# Mutating a minibinder against a flavodoxin family protein

The target is a flavodoxin family protein from Bacillota, possibly just one domain of it. Its site comprises an exposed strand and the neighboring helices and loops, faced by an 85-residue minibinder.

Target sequence: MHIQTLILNGSPRRNGDCAALIGEMQKYLEGHVRMCSSYYDGISPCIDCRYCKTHAGCAITDGMQEIYDCLASYDNVILASPVHYSELSGSLLGMLSRLQTYFCQRHFRGETPNLPKKNGVLILSGAQKGTETRARSTANILFREMNVAPVAFVFSGNTDFVPAAADRAALSEAKKAALLLNSLYQQKTAERMELDAETRR

Starting binder: SVKKANFEVKPEKDEKNVHKVIISYRGEEISQFFIKKGASQEIVLDDGSRIEAKYKDDEIEIKIKYRDDKGKRRTVKFKIKVSNN

The predicted pose of the binder on its target:
């Protein structure tokens, strides 16, 4: 009955810039929050085995299976990553290459994945503003594969000189993003209750 | 082993009913997260152990799911009383 949020953390640093921005969101997110690490949760990249062109699901059974389960039932997805070479971290891209199973399901098997519409937040940290554009574009493609609408963007863009934990503007945006996710869930729940009341007549 | 980890809970300054949970092993911080009253958190540590936290009423319940030295799945559960925040 509670809002459920999946955080996919693409940062290797436990107490780094992404962690600070995630932490700020955690102060305000309602419901249940599950955090998965692309670096530490034992998730293989896609191995291009082509299994999912003709079979349901991914042939690799690892930590990604729990992520697939969350994507089928959760309300929100947060992607967090440092900017590496103007892109999402290699580890996060490796993990999310496993979304190939949804592309194959749609494109080669003509099926609709069990992916409810979700809301999403992108968190990026990097050394310089203006270098995040490619990473943001890539994240939007990944959100679309997961049926996630990107509703907020949080960026700490001067982290060589101002760590995210001291970046008041980015922390304020992280807080606003968390409150927005809560608000959107409350709105969705209220609309569902109103529709249910109308159909009972 | 994560069952020997120390769990410290600190109220977050100026944020009502929000606490920071700090997990340390042998004096070294291995994880931290924030949790507000009424919420729950679930994280996986580097060794594959799973920490679940639920903040309800005036306590935070911690549940640790891990594999022991023989590979057997174990669960340890305890509660940390929190002061008004």
């Amino acid at each position: 009955m509670h809002i459920q949020t999946l955080i996919l953390n693409g940062s290797p640093r436990r107490n780094g810039d992404c962690a600070a921005l995630i932490g700020e969101m955690q102060k305000y997110l309602e419901g249940h929050v599950r955090m998965c690490s692309s670096y530490y949760d034992g998730i293989s990249p896609c191995i291009d085995c082509r299994y999912c062109k003709t079979h349901a699901g991914c042939a690799i059974t690892d930590g990604m299976q729990e992520i697939y389960d969350c994507l089928a039932s959760y309300d929100n997805v947060i992607l967090a990553s440092p900017v590496h070479y103007s892109e999402l971290s290699g580890s996060l891209l490796g993990m999310l290459s496993r979304l190939q199973t949804y592309f194959c399901q749609r494109h080669f098997r003509g099926e609709t994945p069990n992916l409810p519409k979700k809301n999403g937040v992108l968190i990026l940290s990097g050394a310089q503003k203006g270098t995040e554009t490619r990473a943001r574009s890539t994240a939007n493609i990944l959100f679309r594969e997961m049926n996630v609408a990107p509703v907020a963007f949080v960026f700490s863009g001067n982290t060589d000189f101002v760590p995210a934990a001291a970046d008041r503007a980015a922390l304020s945006e992280a807080k606003k993003a968390a409150l927005l996710l809560n608000s959107l869930y409350q709105q969705k729940t209220a609309e569902r209750m109103e529709l249910d009341a109308e159909t009972r007549r | 082993s994560v069952k020997k980890a120390n769990f410290e809970v600190k109220p977050e300054k100026d944020e009502k009913n929000v606490h920071k949970v700090i997990i340390s092993y042998r004096g070294e911080e291995i994880s931290q997260f924030f949790i507000k009253k009424g919420a729950s958190q679930e994280i996986v540590l580097d060794d594959g152990s799973r920490i679940e936290a639920k903040y309800k009423d005036d306590e935070i319940e911690i549940k640790i799911k891990y594999r022991d030295d023989k590979g057997k799945r174990r669960t340890v559960k305890f509660k940390i009383k929190v002061s008004n925040n």

The structures here are models, and every effect on binding is computed, not measured.

## 1. K36→Y

Q: Binder K36, on strand 4, rests against target K27 and Y28. What happens with K36→Y?

A: Computed binding goes down sharply, and the model cannot place the mutant reliably. A rigid ring may not fit where the flexible lysine lies.

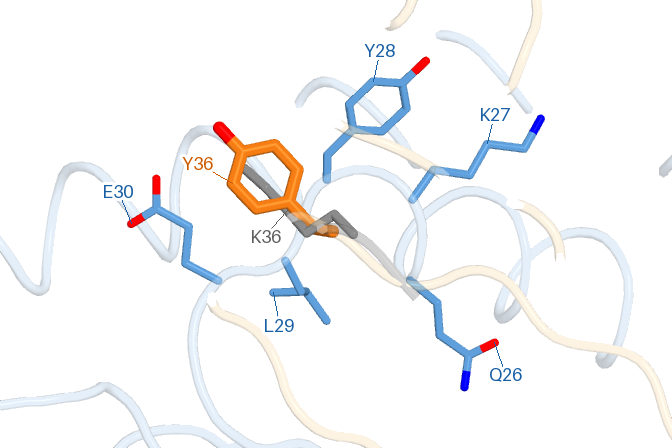
K36→Y near target K27, Y28 and E30, with the old side chain gray, the new one orange and target residues blue. Each close-up shows one of several predicted models, with close polar atoms joined by dashes; the discussion ignores those that don't recur across predictions.

## 2. F34→L + E42→D

Q: Binder F34, on strand 4, lies against target G23, Q26 and K27. E42, on strand 5, pairs its backbone with target V33 and M35, hydrogen-bonds to H32 and forms a salt bridge with R34. How does F34→L + E42→D fare?

A: Computed binding goes far down, with no trustworthy pose. Shrinking both side chains may loosen two patches at once, though their effects cannot be separated.

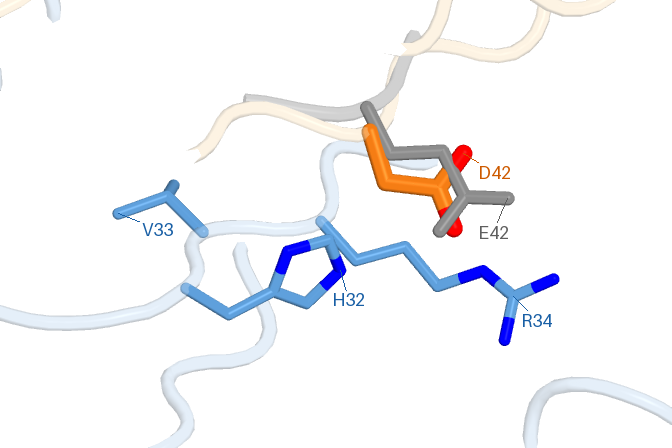
E42→D overlaid on the earlier design's pose, beside target H32, V33 and R34.

## 3. E42→Q

Q: What does E42→Q do, removing the binder's charge beside target H32 and R34?

A: Computed binding goes down. Glutamine keeps the backbone pairing and touches R34, but loses the salt bridge and the H32 contacts, which probably accounts for the drop.

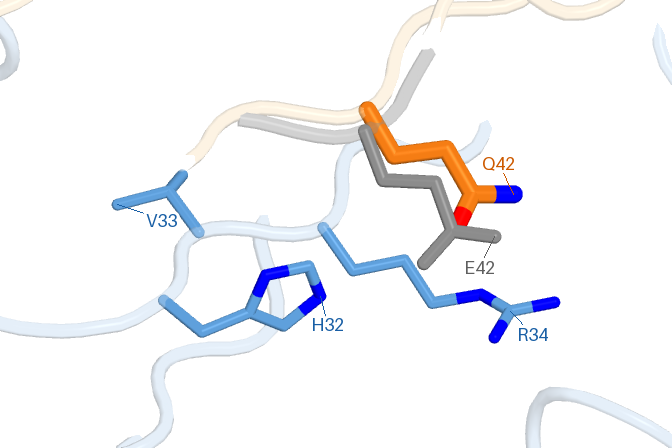
E42→Q with target H32, V33 and R34.

## 4. R50→K

Q: Binder R50, on strand 6, forms a salt bridge with target E66 while sitting near the like-charged R34. What follows from R50→K?

A: Down goes computed binding. Lysine keeps the bridge and avoids R34, so its own contacts do not explain the result. Elsewhere, binder E42 no longer leans on target H32.

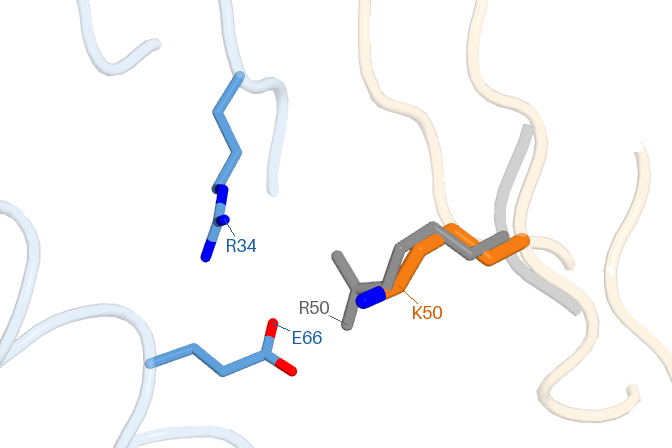
R50→K with target R34 and E66.

## 5. E15→R

Q: Binder E15, on strand 2, touches and hydrogen-bonds to target Y28. How does the charge reversal E15→R turn out?

A: It sends computed binding down. Arginine keeps both contacts, so the cost may be indirect: binder E42 moves near the like-charged target E66, and binder D46 loses touch with target Y40.

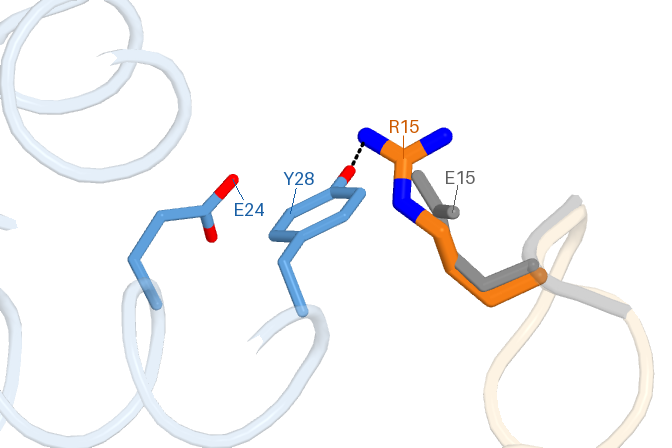
E15→R with target E24 and Y28.

## 6. I35→K + K36→N + E42→D

Q: Binder I35 grazes target Q26, K36 lies against K27 and Y28, and E42 bridges to R34. What comes of I35→K + K36→N + E42→D?

A: Computed binding goes down steeply, and the pose is uncertain. Losing K36 is a plausible contributor, given the first mutant, but all three mutations could matter.

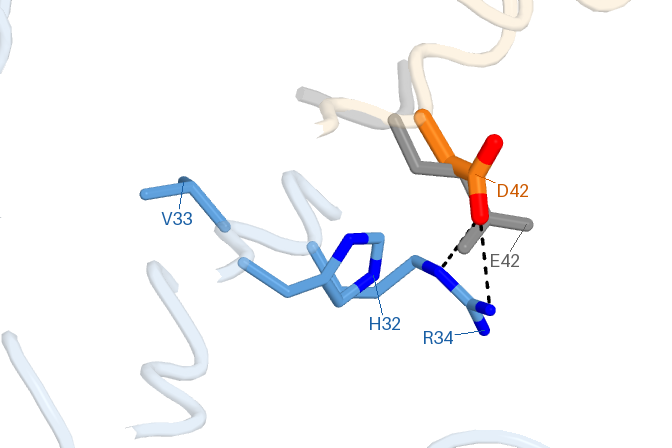
E42→D near target H32, V33 and R34.

## 7. E42→D

Q: Binder E42 reaches both H32 and R34 on the target. What about E42→D alone, with the same charge on a shorter side chain?

A: Computed binding goes down. Aspartate retains the backbone pairing and the R34 salt bridge but loses H32, while binder Q41 slips off target V33. Length seems to matter as well as charge.

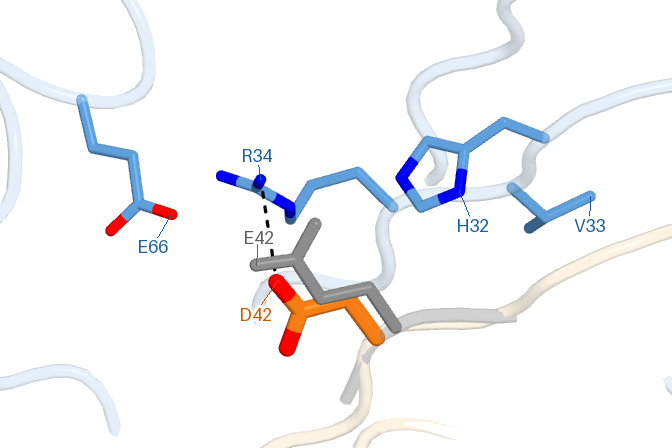
E42→D with target H32, V33, R34 and E66.

## 8. F34→M + Q41→I

Q: Binder F34 covers target G23, Q26 and K27, and Q41, on strand 5, touches V33. Where does F34→M + Q41→I lead?

A: The pair takes computed binding down. Methionine touches the same residues but lacks the backbone hydrogen bond to Q26, and isoleucine meets target M35 instead of V33. A flat ring may suit the surface over glycine better, although neither mutation is isolated.

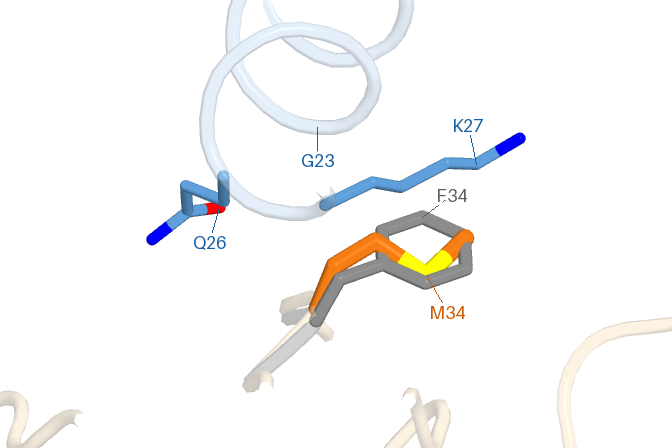
F34→M with target G23, Q26 and K27.

## 9. Q32→E + Q41→L

Q: Binder Q32, on strand 4, hydrogen-bonds to target N15, and Q41 touches V33. What is the effect of Q32→E + Q41→L?

A: Computed binding goes up, making this the best design so far, and both mutations carry forward. E32 only brushes N15, while L41 sits against V33. Binder V44 gains a backbone hydrogen bond with target M35 and contact with C36, and binder K36 bridges to target E30, though E42 lets go of H32. A nonpolar partner for V33 may help the strands pair further, but Q32→E could also contribute.

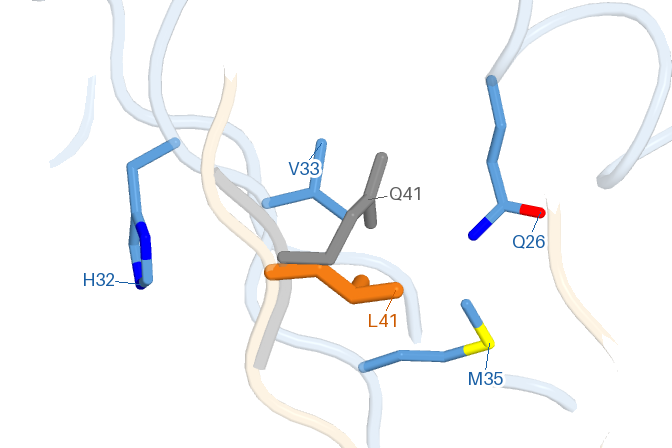
Q41→L with target Q26, H32, V33 and M35.

## 10. L41→I + V44→I + K54→E

Q: Binder L41 touches target V33. V44, on the same strand, pairs with M35 and touches C36 and Y40, while K54, on strand 6, makes no lasting target contact. How does L41→I + V44→I + K54→E compare?

A: Up goes computed binding, and all three join the best design so far. I41 stays on V33, I44 adds a backbone hydrogen bond with target S37, and E54 remains away from the target. The K36 bridge to E30 disappears. Isoleucine favors strands and is larger than valine, which may steady the pairing, though no single mutation can be credited.

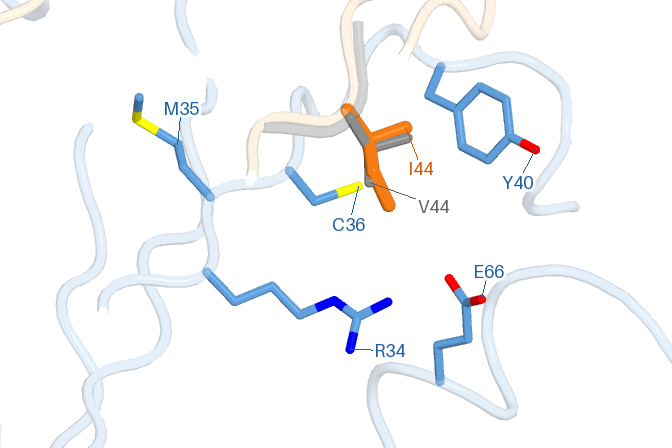
V44→I with target M35, C36 and Y40.

## 11. P11→V

Q: Binder P11, on strand 2, has no persistent contact with the target. What does P11→V bring?

A: Computed binding goes up, so V11 is kept in the best design so far. Valine makes no lasting contact either, but binder D14 replaces E12 as the salt-bridge partner of target K27. Proline lacks a backbone NH, so replacing it may let the strand settle differently.

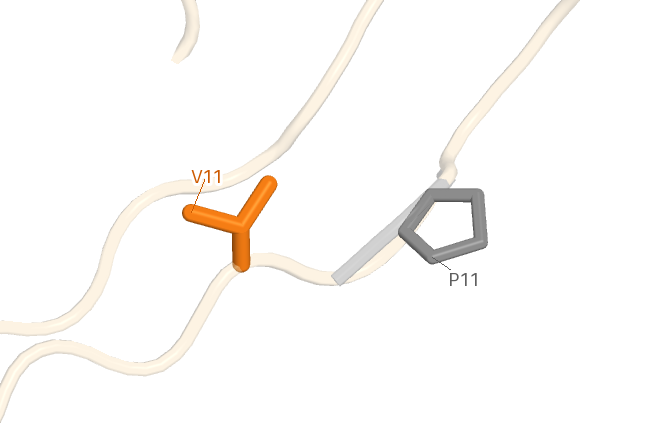
P11→V, with the old binder overlaid on the new pose and no target residue near enough to draw.

## 12. E15→S

Q: Binder E15 now just hydrogen-bonds to target Y28. What happens with E15→S?

A: Computed binding holds about level, and the best design so far keeps E15. Serine makes no regular target contact, suggesting that the hydrogen bond adds little.

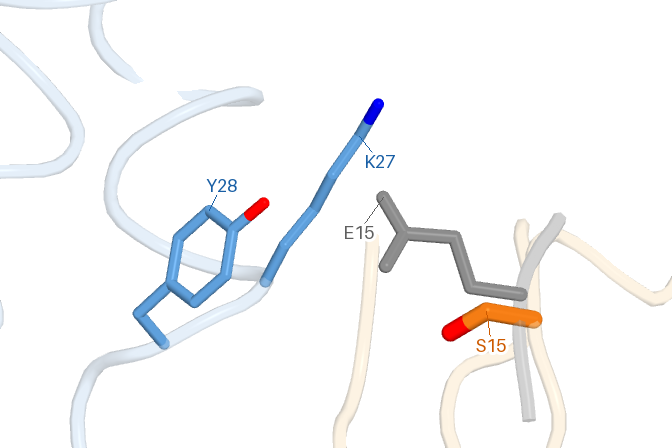
E15→S with target K27 and Y28.

## 13. S31→E + K36→M + E42→F

Q: Binder S31, on strand 4, skims target R14, K36 rests on K27 and Y28, and E42 bridges to R34. How does S31→E + K36→M + E42→F do?

A: Computed binding goes a long way down, leaving no dependable pose. Phenylalanine cannot form the salt bridge, and K36 is lost too, so either or both may be responsible. The role of S31→E is unknown.

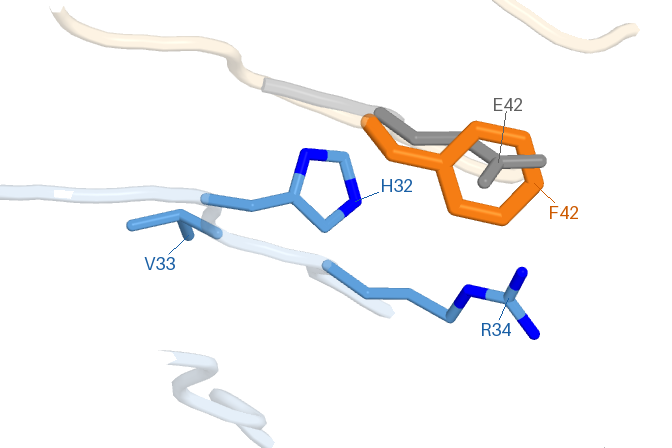
E42→F overlaid on the earlier design's pose, beside target H32, V33 and R34.

## 14. E15→V + F34→S

Q: Binder E15 hydrogen-bonds to target Y28, while F34 covers G23 and K27 and has a backbone hydrogen bond to Q26. What results from E15→V + F34→S?

A: Computed binding goes down. V15 loses Y28, and S34 hardly reaches the helix. Since serine at 15 was tolerated, the missing ring is the likelier cause.

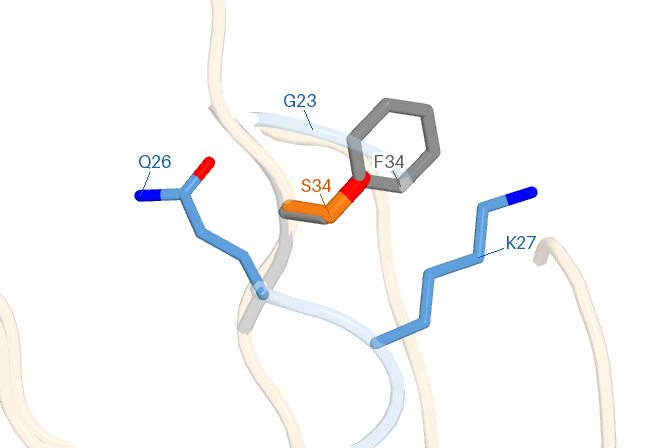
F34→S with target G23, Q26 and K27.

## 15. F34→I + E42→D + I44→T

Q: Binder F34 sits on the target helix, E42 bridges to R34, and I44 pairs with M35 while touching C36 and Y40. What does F34→I + E42→D + I44→T do?

A: It drives computed binding far down. I34 still touches the helix, but D42 loses the salt bridge and lies near the like-charged target E66. T44 trades its pairing and packing for a hydrogen bond to R34, and binder I43 leaves target M35. The paired strands probably fray, with the blame shared uncertainly among the mutations.

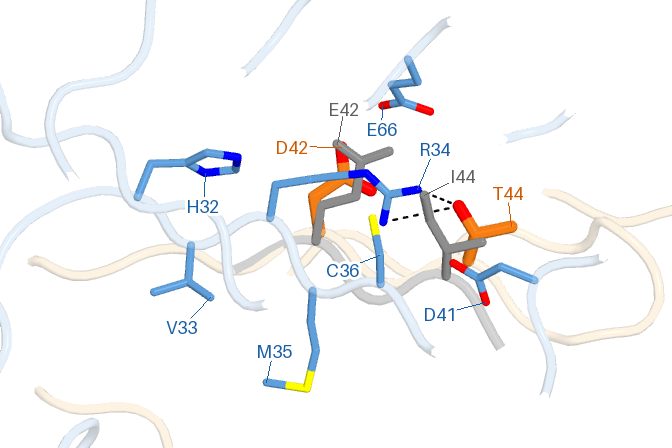
E42→D + I44→T with target V33, R34, M35, C36 and E66.

## What this target wants

The best design overall is mutant 11, carrying P11→V + Q32→E + Q41→I + V44→I + K54→E. Its computed binding is far above that of the start, and its interface is modeled with confidence.

Final binder: SVKKANFEVKVEKDEKNVHKVIISYRGEEISEFFIKKGASIEIILDDGSRIEAEYKDDEIEIKIKYRDDKGKRRTVKFKIKVSNN

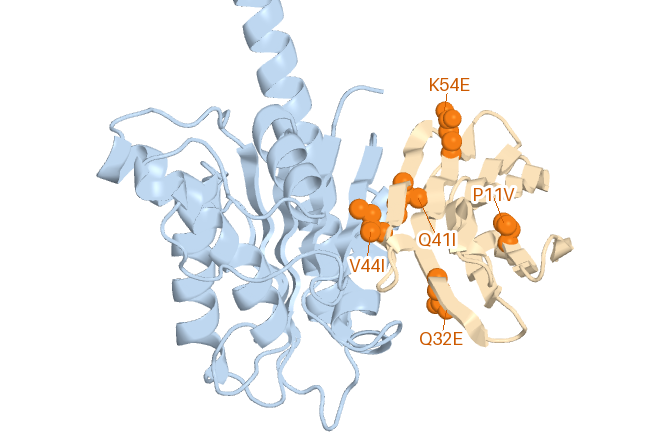
The final complex, with the target pale blue, the binder pale orange and side chains that differ from the start as orange spheres.

The predictions favor a binder strand that pairs backbones with the target's, through binder S40, E42 and I44. They favor nonpolar side chains at binder 41, 43 and 44, facing target V33, M35, C36 and Y40, and glutamate at 42 for target R34, with arginine at 50 for target E66.

Against the target helix, the models prefer binder F34 and K36, with an acidic side chain such as D14 near target K27. Valine is preferred to proline at binder 11, while position 15 tolerates serine.

The predictions argue against shortening or neutralizing binder E42, and against tyrosine at 36, lysine at 50 or arginine at 15. Replacing F34 or making position 44 polar also looks unfavorable, though those changes appear only in combinations.